Antibody Fv design against a Patescibacteria four helix bundle protein

The target is a four helix bundle protein from a Patescibacteria bacterium.

Target sequence, possibly a single domain: MKYHEHYSYQIGYKLSNIIWKIVKKWDYFSQDTIGKQLVRSIDAISSNIAEGWHRYYKKDKILFFNYSRSSFYESLDFINKAINRNLITKEESQIIQNLIREFPKSMNGLIKGTKENLKK

Starting Fv, with heavy chain (HC) and light chain (LC) each numbered sequentially: VH: QVQLVQSGAEVKKPGSSVKVSCKASGGIFSYYTFSWVRQAPGQGLEWMGGINVLLGFTNYAQKFQGRVTITADESTSTAYMELSSLRSEDTAVYYCARSHLYDYDSSSSSYYALDIWGQGTTVTVSS VL: QSALTQPASVSASPGQSITISCTGTSSDMGDDSDVSWYQQHPGKAPKLLIFDASKRPSGVSHRFSGSKSGNTASLTISGLQAEDEADYYCASYLSGGAYVFGTGTKVTVL

Here is the predicted structure of the unmutated complex.
Amino acid sequence: MKYHEHYSYQIGYKLSNIIWKIVKKWDYFSQDTIGKQLVRSIDAISSNIAEGWHRYYKKDKILFFNYSRSSFYESLDFINKAINRNLITKEESQIIQNLIREFPKSMNGLIKGTKENLKK
Amino acid sequence: QVQLVQSGAEVKKPGSSVKVSCKASGGIFSYYTFSWVRQAPGQGLEWMGGINVLLGFTNYAQKFQGRVTITADESTSTAYMELSSLRSEDTAVYYCARSHLYDYDSSSSSYYALDIWGQGTTVTVSS
Amino acid sequence: QSALTQPASVSASPGQSITISCTGTSSDMGDDSDVSWYQQHPGKAPKLLIFDASKRPSGVSHRFSGSKSGNTASLTISGLQAEDEADYYCASYLSGGAYVFGTGTKVTVL
């Protein structure tokens, strides 16, 4: 299995593209403040999976997968702020929420599988 | 009304393939995950695989790896399951079922559960 | 992949309560799993009874209740009625759209 075929990566990558399209529609102030932070954190979800996948040692893999999970929750906090500021529509929020709910189980499974199935 | 309507019964010879369709009505098709579950005569329910339509992501039970292909066509709101290299043991009723991961406008949601089922498609494999 | 373990059959008289157990490994039934229960009458498709271990969909009788502790989920049917005679299945959602089903329990109303 390649890194980009894992469910956690597919969720993160799709979220990255959805958030990009949403933030591109915002006014300059929103883009330059919360928009920058959200794009950075949402993109880190998939990129940390890619990095962890290509690390040699189990401990390094788990570290980067934890970074991905941390970036996911950071992104949730920014998304909630964006919703409260009326920057994300109800329709956009529904698509985002359908992906968000899938990520924790998937990432927890990846970390668990890495701990149990890899020999160092 | 939310419905899953499956294609009709099929009689197949060993070694051939079968492709069952599952047409969904109601809701936005890409919001759902669709599963295929089979039941041999007198036996229990057995999950075969599923597809997340928005992602195009498929997952298959290990038992069916290499023989099952699950696809979705958003333009027709139809999910498909194809099972190849049929054997007599593949004689069963094949169900499609839908999970609803999130319903923003509902006070009650069936998270991760299979809330709507098709009627089933009987596939008989015999010489 | 092993199915979740359920008793093969349970029987009781009308008005009594029964409980059906559903047990799996920690991988299949651990803290992150979501358990659902399904009722199937002969010749019909399964119907969702319980989701998220203990929640009822709209239109399902309050006589059906569910719980989960550790790697075991339970379905309780109180005030047993003739129409409750059916097969009952648990299922656990794992990840990526994957499910594992229980072996099934035939409920007989005496």
């Amino acid at each position: 299995m390649k890194y980009h075929e894992h469910y956690s990566y597919q969720i993160g990558y799709k979220l990255s593209n959805i958030i990009w399209k949403i933030v591109k529609k915002w006014d300059y102030f929103s883009q330059d403040t919360i928009g920058k932070q959200l794009v950075r954190s949402i993109d880190a979800i998939s990129s940390n999976i890619a990095e962890g996948w290509h690390r040699y040692y189990k401990k390094d893999k788990i570290l980067f997968f934890n970074y991905s999970r941390s970036s996911f929750y950071e992104s949730l906090d920014f998304i909630n702020k964006a919703i409260n500021r009326n920057l994300i529509t109800k329709e956009e929020s529904q698509i985002i929420q359908n992906l968000i709910r899938e990520f924790p189980k998937s990432m927890n499974g990846l970390i668990k599988g890495t701990k149990e199935n890899l020999k160092k | 009304q939310v419905q899953l309507v499956q294609s009709g019964a099929e009689v197949k010879k060993p070694g051939s393939s079968v492709k069952v369709s599952c047409k969904a009505s109601g809701g936005i098709f890409s919001y759902y995950t669709f599963s295929w579950v089979r039941q041999a005569p007198g036996q229990g329910l057995e999950w075969m695989g599923g597809i997340n339509v928005l992602l195009g992501f498929t997952n298959y039970a290990q038992k069916f790896q290499g023989r099952v292909t699950i696809t979705a066509d958003e333009s027709t709101s139809t999910a498909y399951m194809e099972l190849s290299s049929l054997r007599s043991e593949d004689t069963a009723v094949y169900y499609c079922a839908r999970s609803h991961l999130y319903d923003y406008d509902s006070s009650s949601s069936s998270y991760y559960a299979l809330d709507i089922w098709g009627q089933g498609t009987t596939v008989t494999v015999s010489s | 992949q092993s199915a979740l373990t359920q008793p093969a059959s349970v029987s009781a008289s009308p008005g009594q309560s029964i409980t059906i157990s559903c047990t799996g490994t920690s991988s299949d039934m651990g803290d992150d799993s979501d358990v659902s229960w399904y009722q199937q009458h002969p010749g019909k498709a399964p119907k969702l009874l319980i989701f998220d271990a203990s929640k009822r969909p709209s239109g399902v009788s309050h006589r059906f209740s569910g719980s989960k502790s550790g790697n075991t989920a339970s379905l309780t049917i109180s005030g047993l009625q003739a129409e409750d005679e059916a097969d009952y299945y648990c299922a656990s959602y794992l990840s990526g759209g994957a499910y594992v089903f229980g072996t099934g329990t035939k409920v007989t109303v005496l």

All structures and binding changes here are computer predictions, not laboratory measurements.

The first candidate, bearing HC Y31→F, is predicted to stick to the target far worse than the starting design. In CDR-H1, the tyrosine lies against target Q94 and I95. Phenylalanine lacks only the hydroxyl, yet the model finds no reliable way to dock it, so the contacts cannot explain the drop. The mutation is discarded.

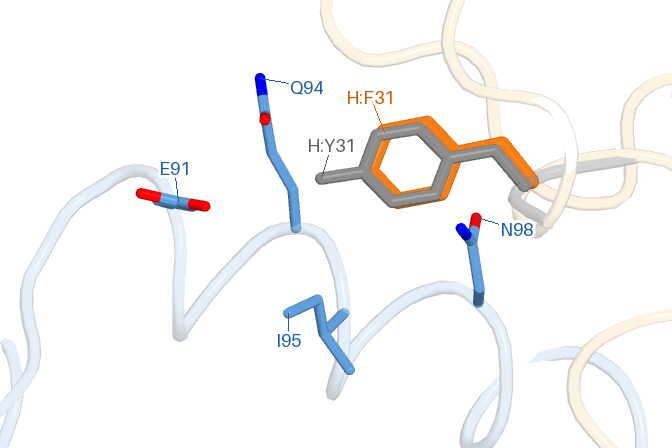
HC Y31→F beside target E91, Q94, I95 and N98, with the old side chain gray, the new one orange and target residues blue. Here and below, any dashes link polar atoms that lie close in one sampled model; the discussion ignores those that don't recur across predictions.

Consider HC L101→G in CDR-H3, which improves predicted binding. The leucine rests on target E102, whereas glycine makes no lasting contact, and neighbouring HC Y102 gains contact with target Q94. A greasy side chain is a poor partner for a carboxylate, and removing it may also let the loop settle. This becomes the best design so far.

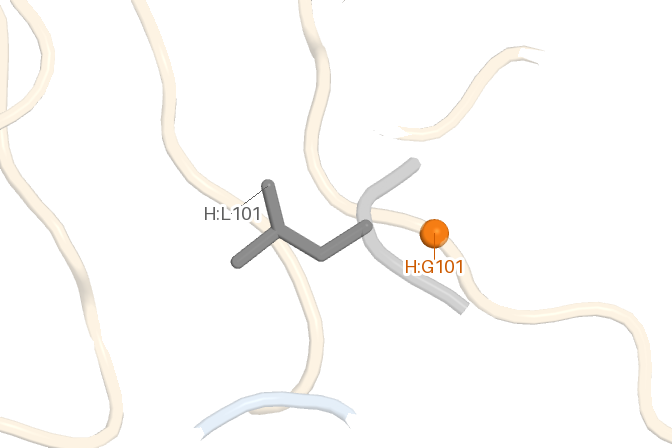
HC L101→G, with the old binder superimposed on the new pose and no target residue near enough to draw.

Once HC F57→V is introduced, the Fv is predicted to be a much weaker binder. This CDR-H2 ring sits against target Y7 and Q10, and the valine candidate has no dependable bound structure. A short, branched side chain probably cannot cover the same surface. HC F57 stays.

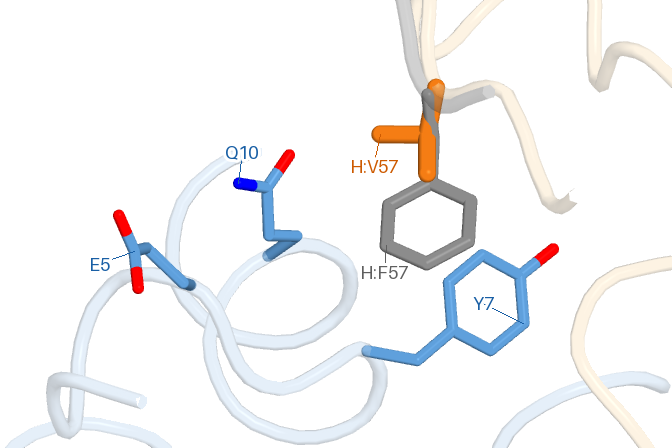
HC F57→V near target E5, Y7 and Q10.

With HC Y31→L, the Fv is expected to bind about as before. In the best design so far, the tyrosine touches target I95 and its backbone hydrogen bonds to target N98. Leucine lies against target Q94, I95 and N98, while LC Y93 loses its packing against target E102. An aliphatic side chain seems adequate here, but it is not adopted.

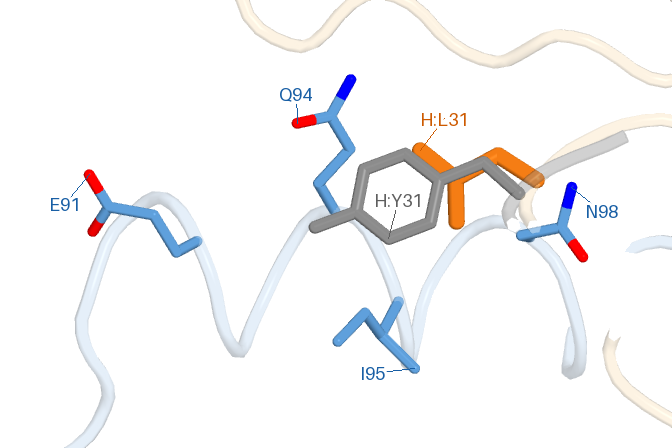
HC Y31→L among target E91, Q94, I95 and N98.

HC N52→R in CDR-H2 leaves the modelled interaction essentially undisturbed. The asparagine only grazes target Y7, while the longer arginine hydrogen bonds to Y7 and to the side chain and backbone of target N98. HC Y102, however, loses contact with target Q94. That loss, or the cost of desolvating a charge, may offset the new bonds. The asparagine remains.

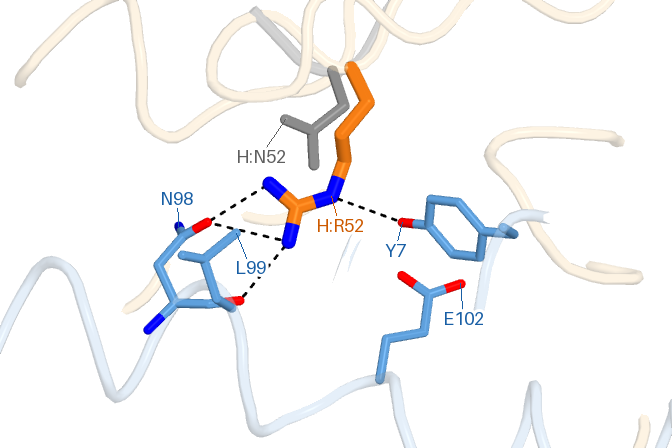
HC N52→R with target Y7, N98, L99 and E102.

The candidate bearing HC Y111→S in CDR-H3 is predicted to stick about as well as the best design so far. The tyrosine contacts target N98 and R101 and hydrogen bonds to the N98 backbone; serine instead bonds to R101 through its own backbone. HC N52 gains a hydrogen bond to target Y7, while HC Y102 and LC Y93 lose packing against target Q94 and E102, respectively. The ring appears dispensable in this setting, but the mutation is not kept.

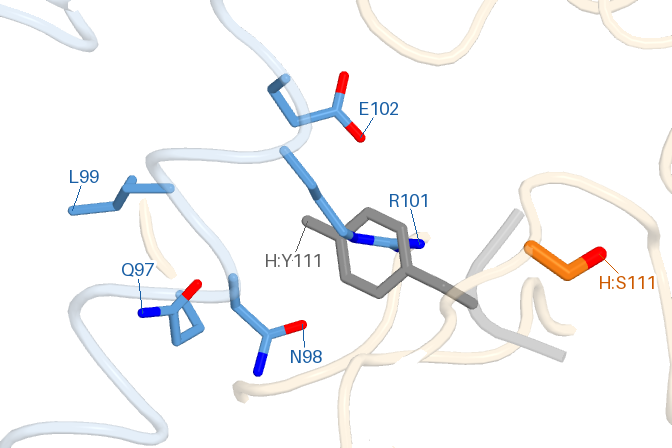
HC Y111→S alongside target Q97, N98, L99, R101 and E102.

Next comes LC G97→A in CDR-L3, which improves computed binding. Glycine only brushes target E102, and alanine only brushes target Y7. Elsewhere, HC N52 gains a hydrogen bond to Y7 and LC D34 settles against target K105, while HC Y31 loses its backbone bond to target N98. The benefit is probably indirect, perhaps because alanine restricts the loop's flexibility. The mutation joins HC L101→G in the best design so far.

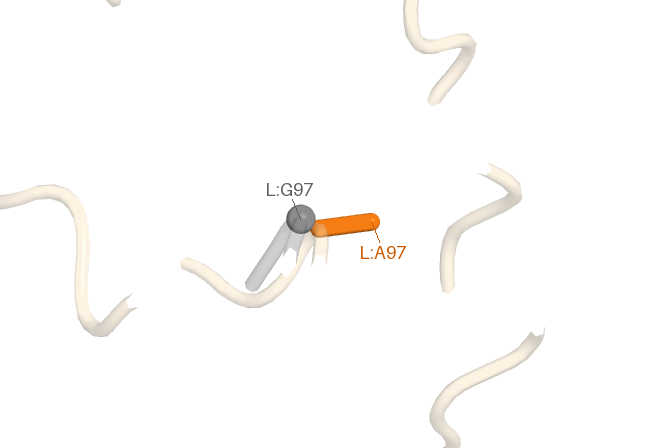
LC G97→A, with no target residue within drawing distance.

Once HC H100→W, HC Y104→W and HC Y112→E are introduced together, the Fv becomes a far weaker binder in the prediction. Beforehand, HC H100 skims target R101, HC Y104 rests on target K90 and Q94, and HC Y112 lies along R101 and hydrogen bonds to its backbone. No credible complex emerges afterwards. The tryptophans may crowd CDR-H3, or the glutamate may be repelled by target E102, but no single mutation can be blamed. All are dropped.

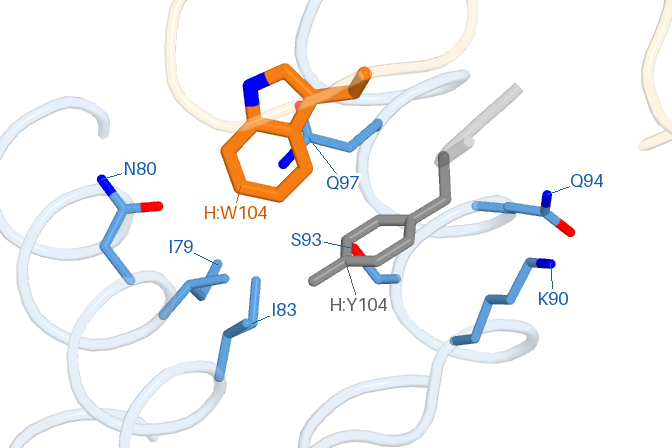
HC Y104→W, with the variant overlaid on the earlier design's pose near target I79, N80, I83, K90, S93, Q94 and Q97.

With HC Y102→F, HC D105→F and LC G96→N, the Fv is expected to bind much as before. HC F102 contacts target Q97, I100 and R101, giving up the tyrosine's contact with Q94 and backbone bond to N98. HC F105 trades a salt bridge with target K90 for a largely hydrophobic patch of L76, I79, N80, I83 and I100. Where glycine hardly reaches the target, LC N96 meets its Y7 and hydrogen bonds to its S106. HC N52 and HC S99 gain hydrogen bonds, but LC D34 and LC S95 let go of target K105, breaking another salt bridge. Gains and losses seem to cancel, and the set is not retained.

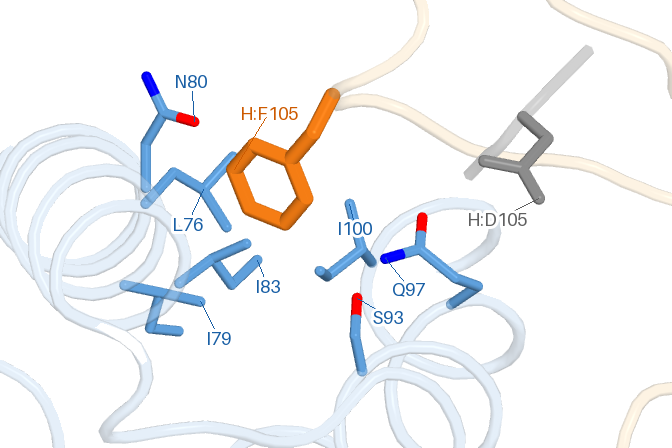
HC D105→F near target L76, I79, N80, I83 and I100, with the old binder superimposed on the new pose.

HC H100→N leaves the predicted interaction about the same. Histidine makes marginal contact with target R101, and the asparagine hydrogen bonds to it through the binder's backbone. Such a bond needs no particular side chain, which may explain the tolerance. The histidine is kept.

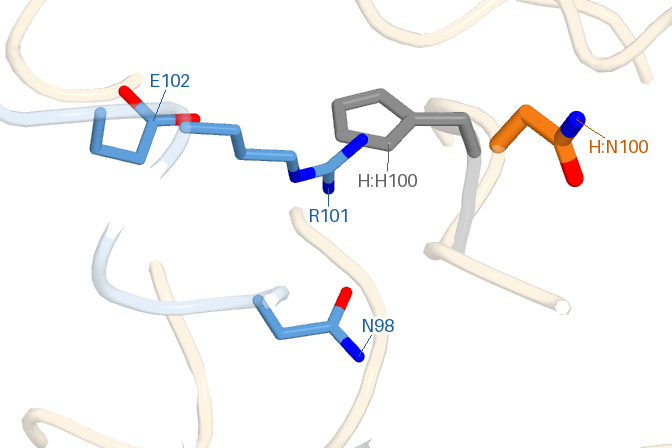
HC H100→N next to target N98, R101 and E102.

The candidate bearing HC Y31→F, HC T33→L and HC S110→L is predicted to stick better than the best design so far. HC F31 adds target N98 to the tyrosine's contacts with Q94 and I95. HC L33, like the threonine, stays at the fringe of the interface. HC L110 rests against target R101, which serine scarcely reaches, and arginine's aliphatic stem is a plausible partner for leucine. HC Y104 gains a backbone hydrogen bond to target Q94, and HC Y112 now touches and hydrogen bonds to target E102, though LC D34 loses packing against target K105. No mutation can be credited individually, but the earlier result for HC Y31→F evidently depends on context. All three are carried forward.

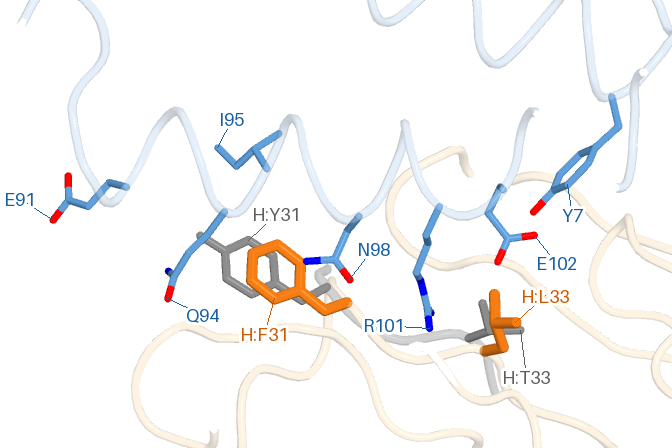
HC Y31→F and HC T33→L with target Y7, E91, Q94, I95, N98, R101 and E102.

Consider LC S95→I in CDR-L3, which worsens modelled binding. Serine touches target K105, while isoleucine also reaches target Y7, E102 and S106, and LC D32 and LC L94 gain contacts with K105. However, HC Y112 loses its hydrogen bonds to target E102 and the R101 backbone, and HC L54 slips off target I95. The added bulk may shift the Fv at the heavy chain's expense. The serine stays.

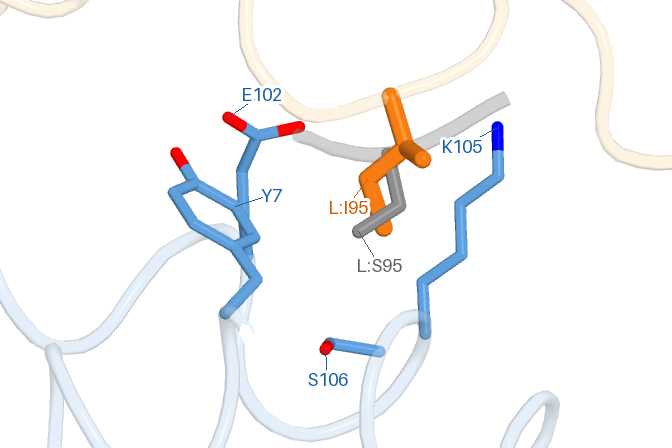
LC S95→I among target Y7, E102, K105 and S106.

Once HC L54→F, HC F57→M and LC S95→T are introduced, the Fv is expected to be a much weaker binder. The original residues contact the target at I95 and L99, at Y7 and Q10, and at K105, respectively; the candidate cannot be placed with any certainty. Losing the HC F57 ring and branching at LC position 95 both echo earlier setbacks, but their shares cannot be separated from that of HC L54→F. None is kept.

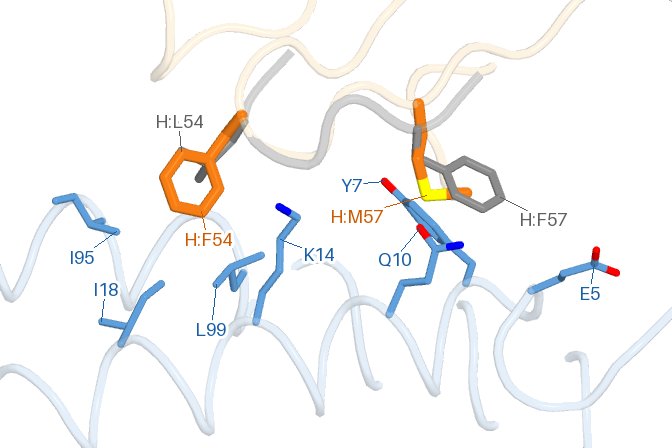
HC L54→F and HC F57→M near target E5, Y7, Q10, K14, I18, I95 and L99.

With HC Y111→F, the Fv is predicted to bind less readily. Either ring now only skims target R101, but adjacent HC Y112 loses its hydrogen bond to target E102. A hydroxyl at this position may help organise the loop, consistent with serine being tolerated in an earlier background, although direct contacts do not show this. The tyrosine is retained.

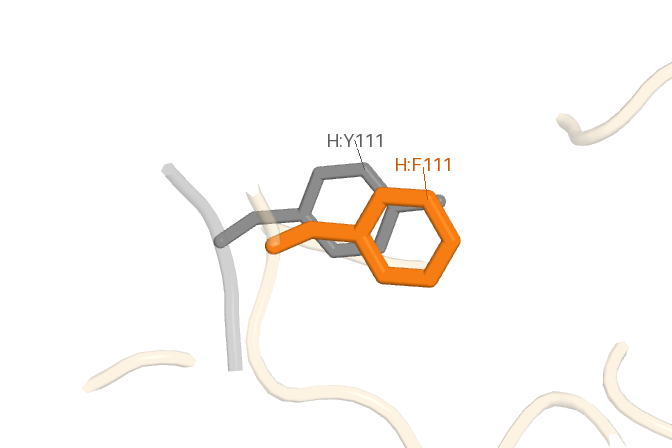
HC Y111→F, with no target residue close enough to show.

The best design overall carries HC Y31→F, HC T33→L, HC L101→G, HC S110→L and LC G97→A. It is predicted to bind far better than the start, with a confidently modelled interface.

Final sequence: VH: QVQLVQSGAEVKKPGSSVKVSCKASGGIFSFYLFSWVRQAPGQGLEWMGGINVLLGFTNYAQKFQGRVTITADESTSTAYMELSSLRSEDTAVYYCARSHGYDYDSSSSLYYALDIWGQGTTVTVSS VL: QSALTQPASVSASPGQSITISCTGTSSDMGDDSDVSWYQQHPGKAPKLLIFDASKRPSGVSHRFSGSKSGNTASLTISGLQAEDEADYYCASYLSGAAYVFGTGTKVTVL

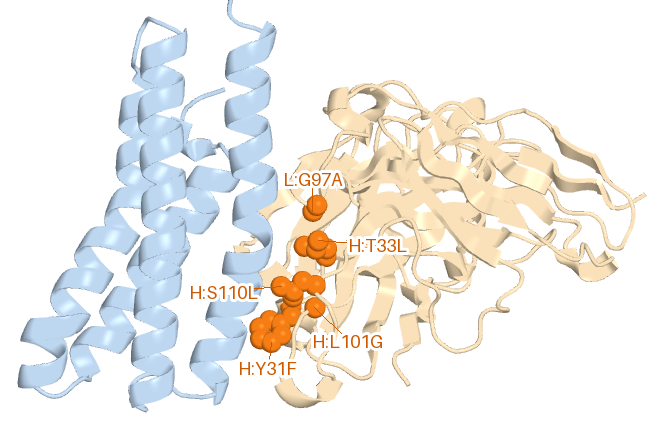
The final complex, with the target pale blue, the binder pale orange and side chains that differ from the start as orange spheres.

The predictions favor hydrophobic coverage of target Y7, Q10, I11, K14, I95 and L99 by HC L54, L55 and F57, preferably with a ring at HC position 57. Target Q94, I95 and N98 accept an aromatic residue or leucine at HC position 31, depending on context. In CDR-H3, tyrosines at 102, 104 and 112 supply packing and hydrogen bonds along the target from K90 to E102, with HC L110 against R101. Polar groups suit the target's charged residues: HC Y112 and LC Y93 hydrogen bond to E102, and the LC D32 backbone to K105. The models prefer glycine at HC position 101, alanine at LC position 97 and serine at LC position 95. They argue against shrinking HC F57, adding branched bulk at LC S95, replacing HC Y111 with phenylalanine, or gaining new contacts at the cost of the hydrogen bonds made by HC Y112.